The surface this antibody Fv covers is a mostly helical patch, with an adjoining loop, on a putative redox protein from Cyanophyceae, described as a regulator of disulfide bond formation.

Target sequence: MNSLSSDTLLLDLRGVSCPLNFIRIKLKLENILSGSILEVWLDPGEPMEQVPESLTMEGCQIESISDHHEFFSIKIRCS

Starting Fv: VH: QVQLVQSGAEVKKPGASVKVSCKASGYNVKGYLMNWVRQAPGQGLEWMGDIFMTFNIIQYDKKFQGRVTMTRDTSISTAYMELSRLRSDDTAVYYCARFPVLDKDDTGFDVWGQGTTVTVSS VL: DIQMTQSPSFLSASVGDRVTITCRASQGISKNLAWYQQKPEKAPKRLIYAASNLVSGVPSRFSGSGSGTEFTLTISSLQPEDFATYYCQQSKEYPYTFGQGTKLEIK

The two are predicted to dock like this:
Amino acid sequence: MNSLSSDTLLLDLRGVSCPLNFIRIKLKLENILSGSILEVWLDPGEPMEQVPESLTMEGCQIESISDHHEFFSIKIRCS
Amino acid sequence: QVQLVQSGAEVKKPGASVKVSCKASGYNVKGYLMNWVRQAPGQGLEWMGDIFMTFNIIQYDKKFQGRVTMTRDTSISTAYMELSRLRSDDTAVYYCARFPVLDKDDTGFDVWGQGTTVTVSS
Amino acid sequence: DIQMTQSPSFLSASVGDRVTITCRASQGISKNLAWYQQKPEKAPKRLIYAASNLVSGVPSRFSGSGSGTEFTLTISSLQPEDFATYYCQQSKEYPYTFGQGTKLEIK
Repeated sequence: MNSLSSDTLLLDLRGVSCPLNFIRIKLKLENILSGSILEVWLDPGEPMEQVPESLTMEGCQIESISDHHEFFSIKIRCS
Repeated sequence: QVQLVQSGAEVKKPGASVKVSCKASGYNVKGYLMNWVRQAPGQGLEWMGDIFMTFNIIQYDKKFQGRVTMTRDTSISTAYMELSRLRSDDTAVYYCARFPVLDKDDTGFDVWGQGTTVTVSS
Repeated sequence: DIQMTQSPSFLSASVGDRVTITCRASQGISKNLAWYQQKPEKAPKRLIYAASNLVSGVPSRFSGSGSGTEFTLTISSLQPEDFATYYCQQSKEYPYTFGQGTKLEIK
């Protein structure tokens, strides 16, 4: 039996400046099961400089960072 | 009906502080930033800062950093802006204005309070 | 900080005229721009958001266009109730900044 798709756990934040991007991540995390993986797409520059650090300070684990050149994909788990 | 109602006019002396309240009704404040904007007599609009009503996330314009404090009390759906060490050029109308954080489009400030006149004179 | 510059600062026009107000950003802001109308002793009222989206209940004679650094607000046929001051505002990045305003007077 295939597991449910993880595409329902994607938040595209390209074009969203700090701190709105971080606010949306925190609101999304409040609505998903503890320990779930959330994939987030972020612009290079200030979003990538600030958002991963802020998530780590909130106790989240950055599971992976993928460089897609025009944006970054990060997978986070908070529990 | 969605509405922001601000506290009444204030007259202050230089060096004092003022605290303006902005009470929200008709919606759930938890998905919104509350912005503060002032307008001196005959002048344009000047953004001062904002506070997210759910998490302790606050932004100040550098012009007001060190003199402005923005707070909220979600249990009564109210935001506050306090400006200290008042000067005569702080005489202005102070507005609160909400900004929805979850809309896919940037909406700008969709609902404004009626404004609070603060007069600073000796 | 992103500076927003409106032109003209003052405009006098007749009922029925087509009026255009320009707003220029000092750096790219994509479509993160709103237009507000303010009448004397009143709070600003949002007319346009996301550069070109007309707010529900705002008359269709108002329209917005632009992206990046140059934006316009157009009133296609000026009415007596359009006599007000108009502001643009960027919300791409903090601090959110307003243009200096355009005061529209009716001849």

All structures and changes in binding here are computed, and none has been checked by measurement. Numbering runs sequentially along each chain, not by an antibody scheme. Binder residues carry VH or VL; all others are the target's. Each mutant is built on and compared with the incumbent, the best design so far.

## Mutant 1

Problem: What do VH Phe52Ser (CDR-H2), VH Leu102Asn (CDR-H3) and VL Tyr94Phe (CDR-L3) do together?

Solution: The calculation disfavors them. Originally VH Phe52 covers Ile23 and Leu27, VH Leu102 meets Leu27, and VL Tyr94 lies against Cys18 and Pro19. The mutant cannot be placed reliably, so lost hydrophobic packing is only a plausible cause.

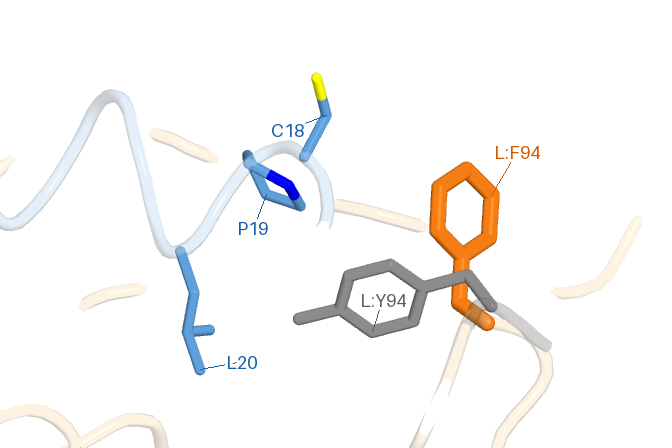
VL Tyr94Phe, overlaid on the incumbent's pose near Cys18, Pro19 and Leu20, with the old side chain gray, the new orange and target residues blue. Each close-up shows one of several predicted models, with close polar atoms joined by dashes; the discussion ignores those that don't recur across predictions.

## Mutant 2

Problem: How does CDR-H2 take VH Phe52Asn with VH Ile57Tyr?

Solution: The pair is disfavored. VH Ile57 had rested on Pro19, Phe22 and Ile23. No dependable pose emerges; removing one ring, adding bulk nearby, or both could be responsible.

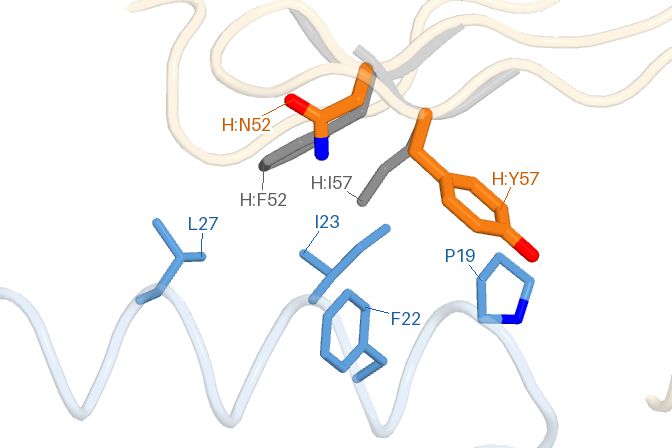
VH Ile57Tyr and VH Phe52Asn, overlaid on the incumbent's pose near Pro19, Phe22, Ile23 and Leu27.

## Mutant 3

Problem: What about VH Ile57Met alone?

Solution: The calculation is about indifferent, and the incumbent stays. Methionine covers the same Pro19, Phe22 and Ile23, suggesting that either hydrophobic side chain serves, although neighboring contacts shift.

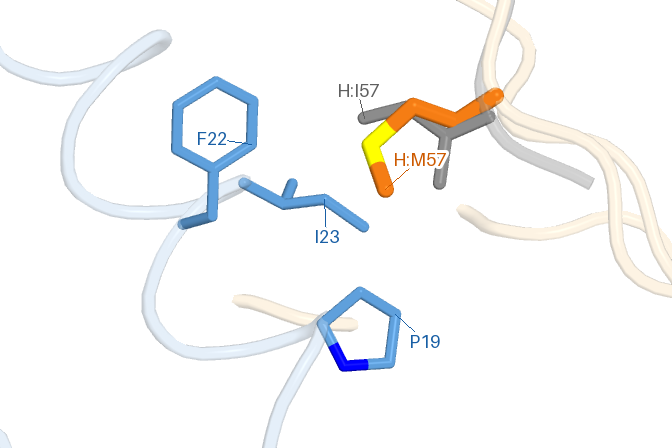
VH Ile57Met beside Pro19, Phe22 and Ile23.

## Mutant 4

Problem: What follows from VL Lys92Asn in CDR-L3?

Solution: It is strongly disfavored. The lysine hydrogen-bonds to the backbone of Gly15, and its own backbone bonds to Ser17. Asparagine may be too short to reach Gly15, but the mutant's placement is too uncertain to tell.

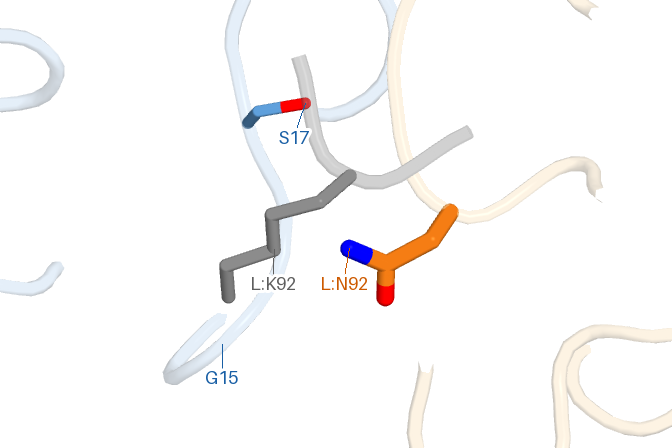
VL Lys92Asn beside Gly15 and Ser17.

## Mutant 5

Problem: How do VH Phe52Tyr and VL Tyr94Leu fare?

Solution: They are favored, giving a new incumbent. VH Tyr52 keeps Ile23 but gives up Leu27. VL Leu94 retains Cys18 and Pro19 and adds a backbone hydrogen bond to Glu46. Elsewhere some contacts lapse, while VH Lys30 gains Leu27 and a salt bridge to Glu30. The Fv seems to resettle, and neither mutation can be credited alone.

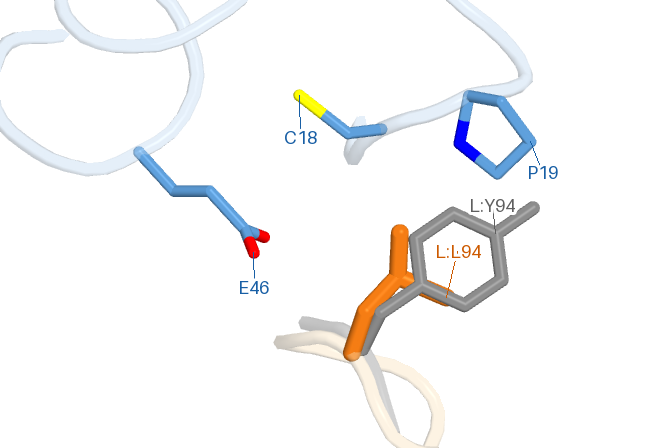
VL Tyr94Leu near Cys18, Pro19 and Glu46, with the old binder overlaid on the new pose.

## Mutant 6

Problem: What does VH Leu102Tyr do?

Solution: The calculation disfavors it. Leucine now only grazes Arg24 and Leu27, whereas tyrosine presses against Leu27. However, backbone hydrogen bonds from VH Asp103 to Arg24 and VL Ser91 to Ser17 disappear, so accommodating the ring apparently costs more than it earns.

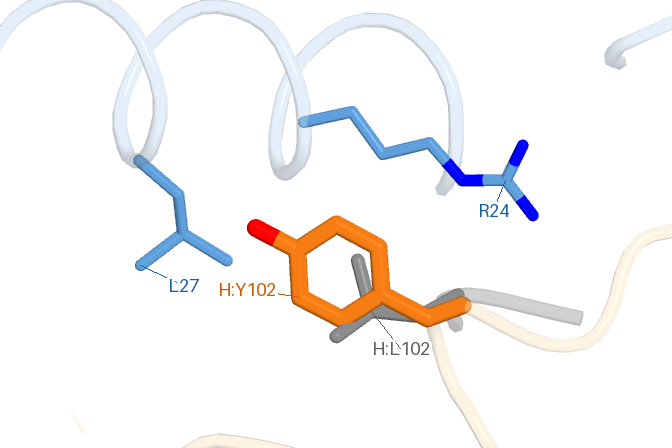
VH Leu102Tyr beside Arg24 and Leu27.

## Mutant 7

Problem: What happens with VH Tyr52Phe, VH Met53Pro and VL Tyr96Trp?

Solution: This trio is favored and carried forward. In CDR-L3, VL Trp96 trades tyrosine's hydrogen bond to the Cys18 backbone for packing against Pro19 and Leu20, nonpolar partners suited to a broad ring. The restored VH Phe52 regains Leu27. Neither residue at VH 53 holds a lasting contact, though proline might stiffen CDR-H2. The individual contributions remain unresolved.

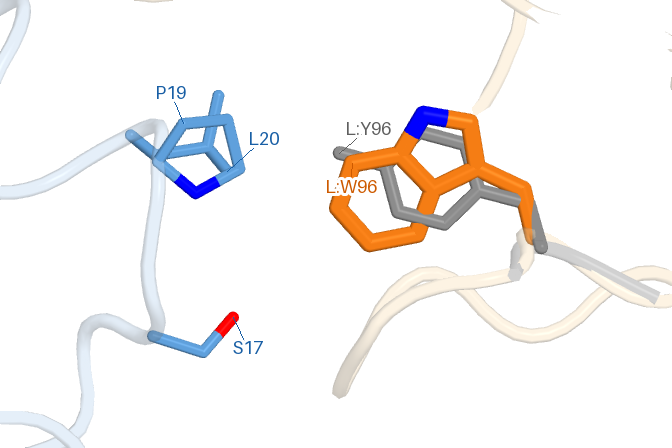
VL Tyr96Trp near Ser17, Pro19 and Leu20, with the old binder overlaid on the new pose.

## Mutant 8

Problem: How is VH Phe55Trp, in CDR-H2, received?

Solution: It is disfavored. Phenylalanine lies across Lys26, Leu27 and Glu30; tryptophan exchanges Glu30 for Ile23. VH Leu33 loses Ile23 and VL Trp96 loses Pro19, suggesting that the larger ring disturbs the fit.

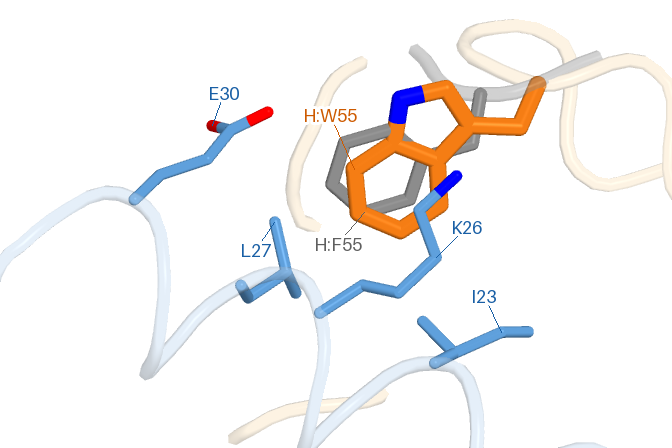
VH Phe55Trp beside Ile23, Lys26, Leu27 and Glu30.

## Mutant 9

Problem: What of VH Pro53Met, VH Phe55Leu and VL Trp96Tyr?

Solution: The calculation strongly disfavors them. VH Leu55 keeps only Lys26, and VL Tyr96 merely brushes the surface that tryptophan covered. Thinner packing at both sites is a likely cause, though losing the proline may also matter.

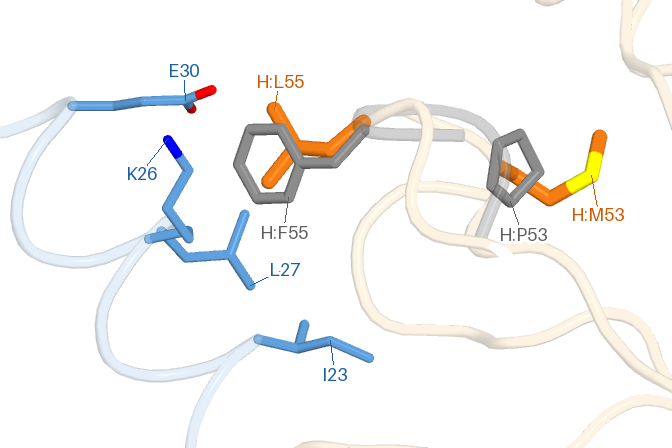
VH Phe55Leu and VH Pro53Met, with Ile23, Lys26, Leu27 and Glu30.

## Mutant 10

Problem: Where does VH Lys104Tyr, in CDR-H3, lead?

Solution: It comes out about even and is not kept. Lysine scarcely reaches Arg24, while tyrosine lies against both Arg24 and Leu11. VL Trp96 loses Pro19, perhaps offsetting the gain.

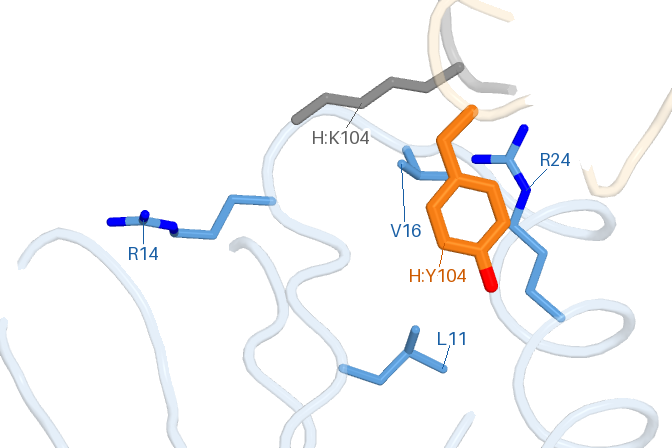
VH Lys104Tyr with Leu11, Arg14, Val16 and Arg24.

## Mutant 11

Problem: How do VH Lys30Arg and VH Leu33Arg in CDR-H1 combine with VH Gln59Phe in CDR-H2?

Solution: They are heavily disfavored. In the incumbent, VH Lys30 pairs with Glu30, VH Leu33 touches Ile23, and VH Gln59 meets Pro19. A charge beside Ile23 is a reasonable suspect, but there is no trustworthy pose to check.

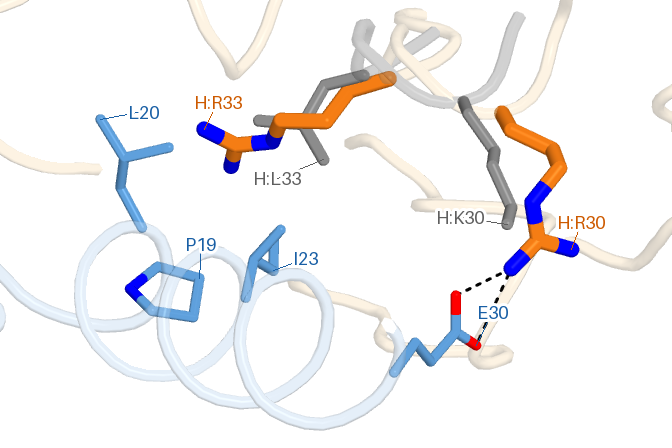
VH Leu33Arg and VH Lys30Arg, with Pro19, Leu20, Ile23 and Glu30.

## Mutant 12

Problem: What comes of VH Lys30Gln with VH Leu102Val?

Solution: The calculation disfavors the pair. Neutral glutamine touches Leu27 but forfeits the Glu30 salt bridge, and the shorter valine nearly loses leucine's contact with Leu27. Either loss could explain the result.

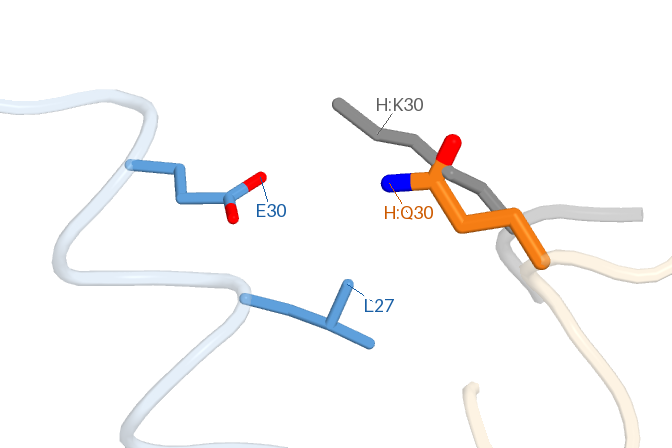
VH Lys30Gln beside Leu27 and Glu30.

## Mutant 13

Problem: What does VH Phe52Ser do by itself?

Solution: It is strongly disfavored. The ring covers Ile23 and Leu27, whereas serine makes no persistent contact. This isolated change suggests that losing the ring also hurt mutants 1 and 2.

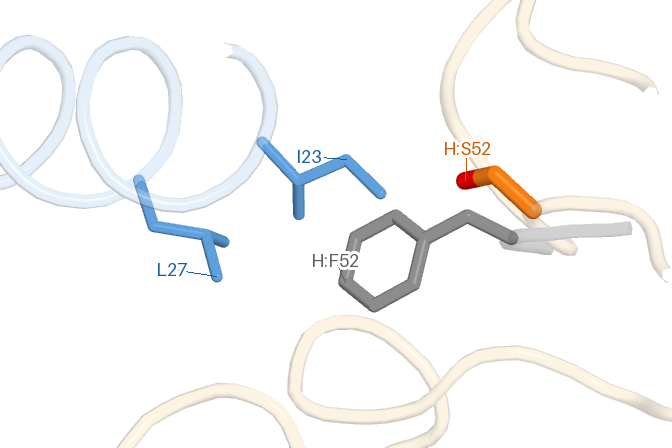
VH Phe52Ser with Ile23 and Leu27.

## Mutant 14

Problem: How does VH Phe99Lys, in CDR-H3, fare?

Solution: Favored by the calculation, it becomes the incumbent. Lysine lies against Leu20 as phenylalanine did, presumably using its hydrocarbon stem. VH Leu102 gains Arg24, and VL Asn32 gains a hydrogen bond to Ser17. The benefit may be indirect, since the local contact does not explain it.

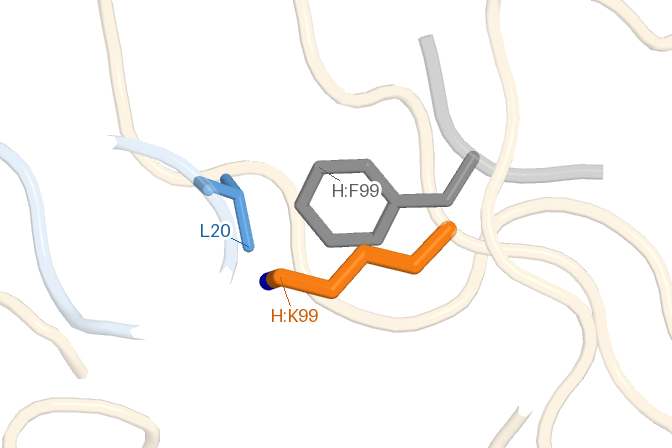
VH Phe99Lys beside Leu20.

## Mutant 15

Problem: What about VH Lys30Ile with VL Asn32His in CDR-L1?

Solution: The calculation disfavors them by a wide margin. Isoleucine loses both Leu27 and the Glu30 salt bridge, and histidine loses the Ser17 hydrogen bond. VL Glu93 also ends up near Glu46, where like charges probably repel.

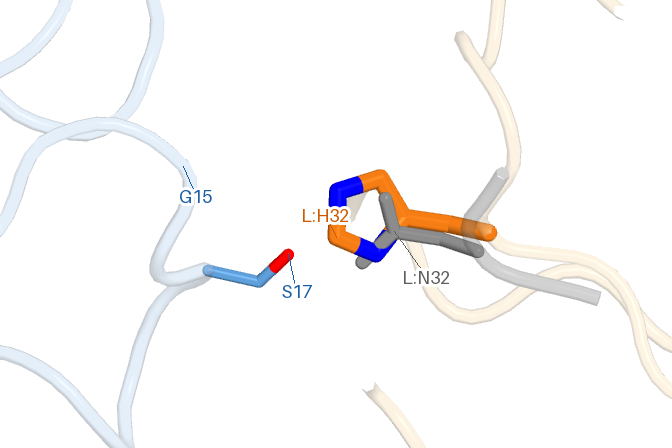
VL Asn32His beside Gly15 and Ser17.

## Mutant 16

Problem: What results from VH Lys99Leu and VH Val101Asp in CDR-H3?

Solution: This mutant is disfavored. VH Leu99 still meets Leu20, but aspartate abandons valine's packing against Leu20 and Ile23 and its backbone hydrogen bond to Arg24. The Glu30 salt bridge goes too. A carboxylate probably suits this nonpolar spot poorly, though its effect is not isolated.

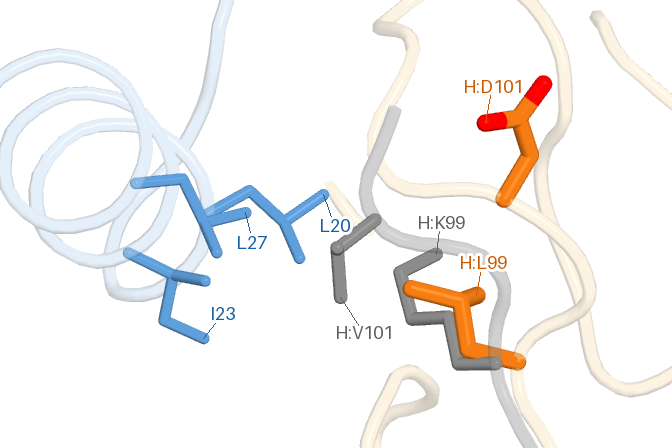
VH Val101Asp and VH Lys99Leu, with Leu20, Ile23 and Leu27.

## Mutant 17

Problem: How do VH Gln59Ile and VH Val101Trp turn out?

Solution: They are strongly disfavored. Tryptophan may overfill valine's place against Leu20 and Ile23, and isoleucine may upset glutamine's contact with Pro19. Without a reliable pose, both ideas remain conjecture.

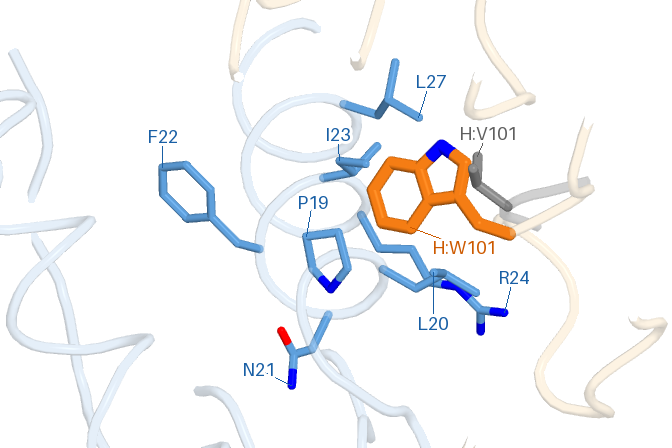
VH Val101Trp, overlaid on the incumbent's pose near Leu20, Ile23, Arg24 and Leu27.

## The resulting design

The best design is mutant 14, strongly favored over the start by the calculation. It carries VH Met53Pro, VH Phe99Lys, VL Tyr94Leu and VL Tyr96Trp.

Final Fv: VH: QVQLVQSGAEVKKPGASVKVSCKASGYNVKGYLMNWVRQAPGQGLEWMGDIFPTFNIIQYDKKFQGRVTMTRDTSISTAYMELSRLRSDDTAVYYCARKPVLDKDDTGFDVWGQGTTVTVSS VL: DIQMTQSPSFLSASVGDRVTITCRASQGISKNLAWYQQKPEKAPKRLIYAASNLVSGVPSRFSGSGSGTEFTLTISSLQPEDFATYYCQQSKELPWTFGQGTKLEIK

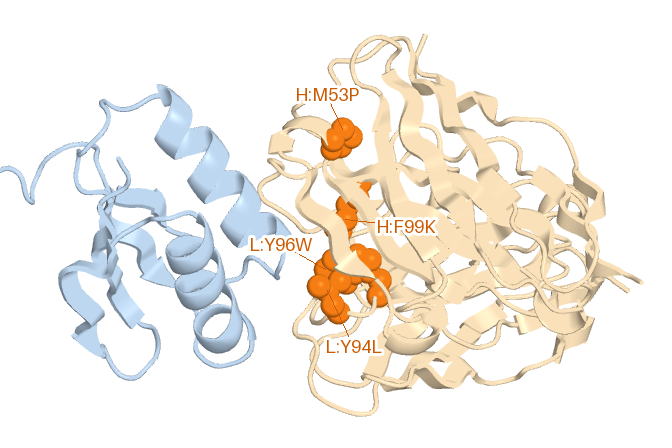
The final complex, with the target pale blue, the binder pale orange and side chains that differ from the start as orange spheres.

## What the target wants

The predictions favor fitted hydrophobic cover over the helical Pro19, Leu20, Ile23 and Leu27. That means an aromatic ring at VH 52, phenylalanine at VH 55, and aliphatic side chains at VH 33, 57, 101 and 102. VL Leu94 and VL Trp96 cover Pro19, although each arrived alongside other mutations. At VH 99, lysine is preferred to phenylalanine.

Around this core, the predictions favor keeping polar links: VH Lys30 to Glu30, the CDR-H3 backbone to Arg24, and VL Asn32 and the backbones of VL Ser91 and VL Lys92 to Ser17.

They argue against small polar residues at VH 52, asparagine at VL 92, and extra bulk at VH 55 or 102. Combined mutants also caution against losing the charge at VH 30 or putting charge or bulk at VH 101. A new contact helps little in these models if it displaces existing ones.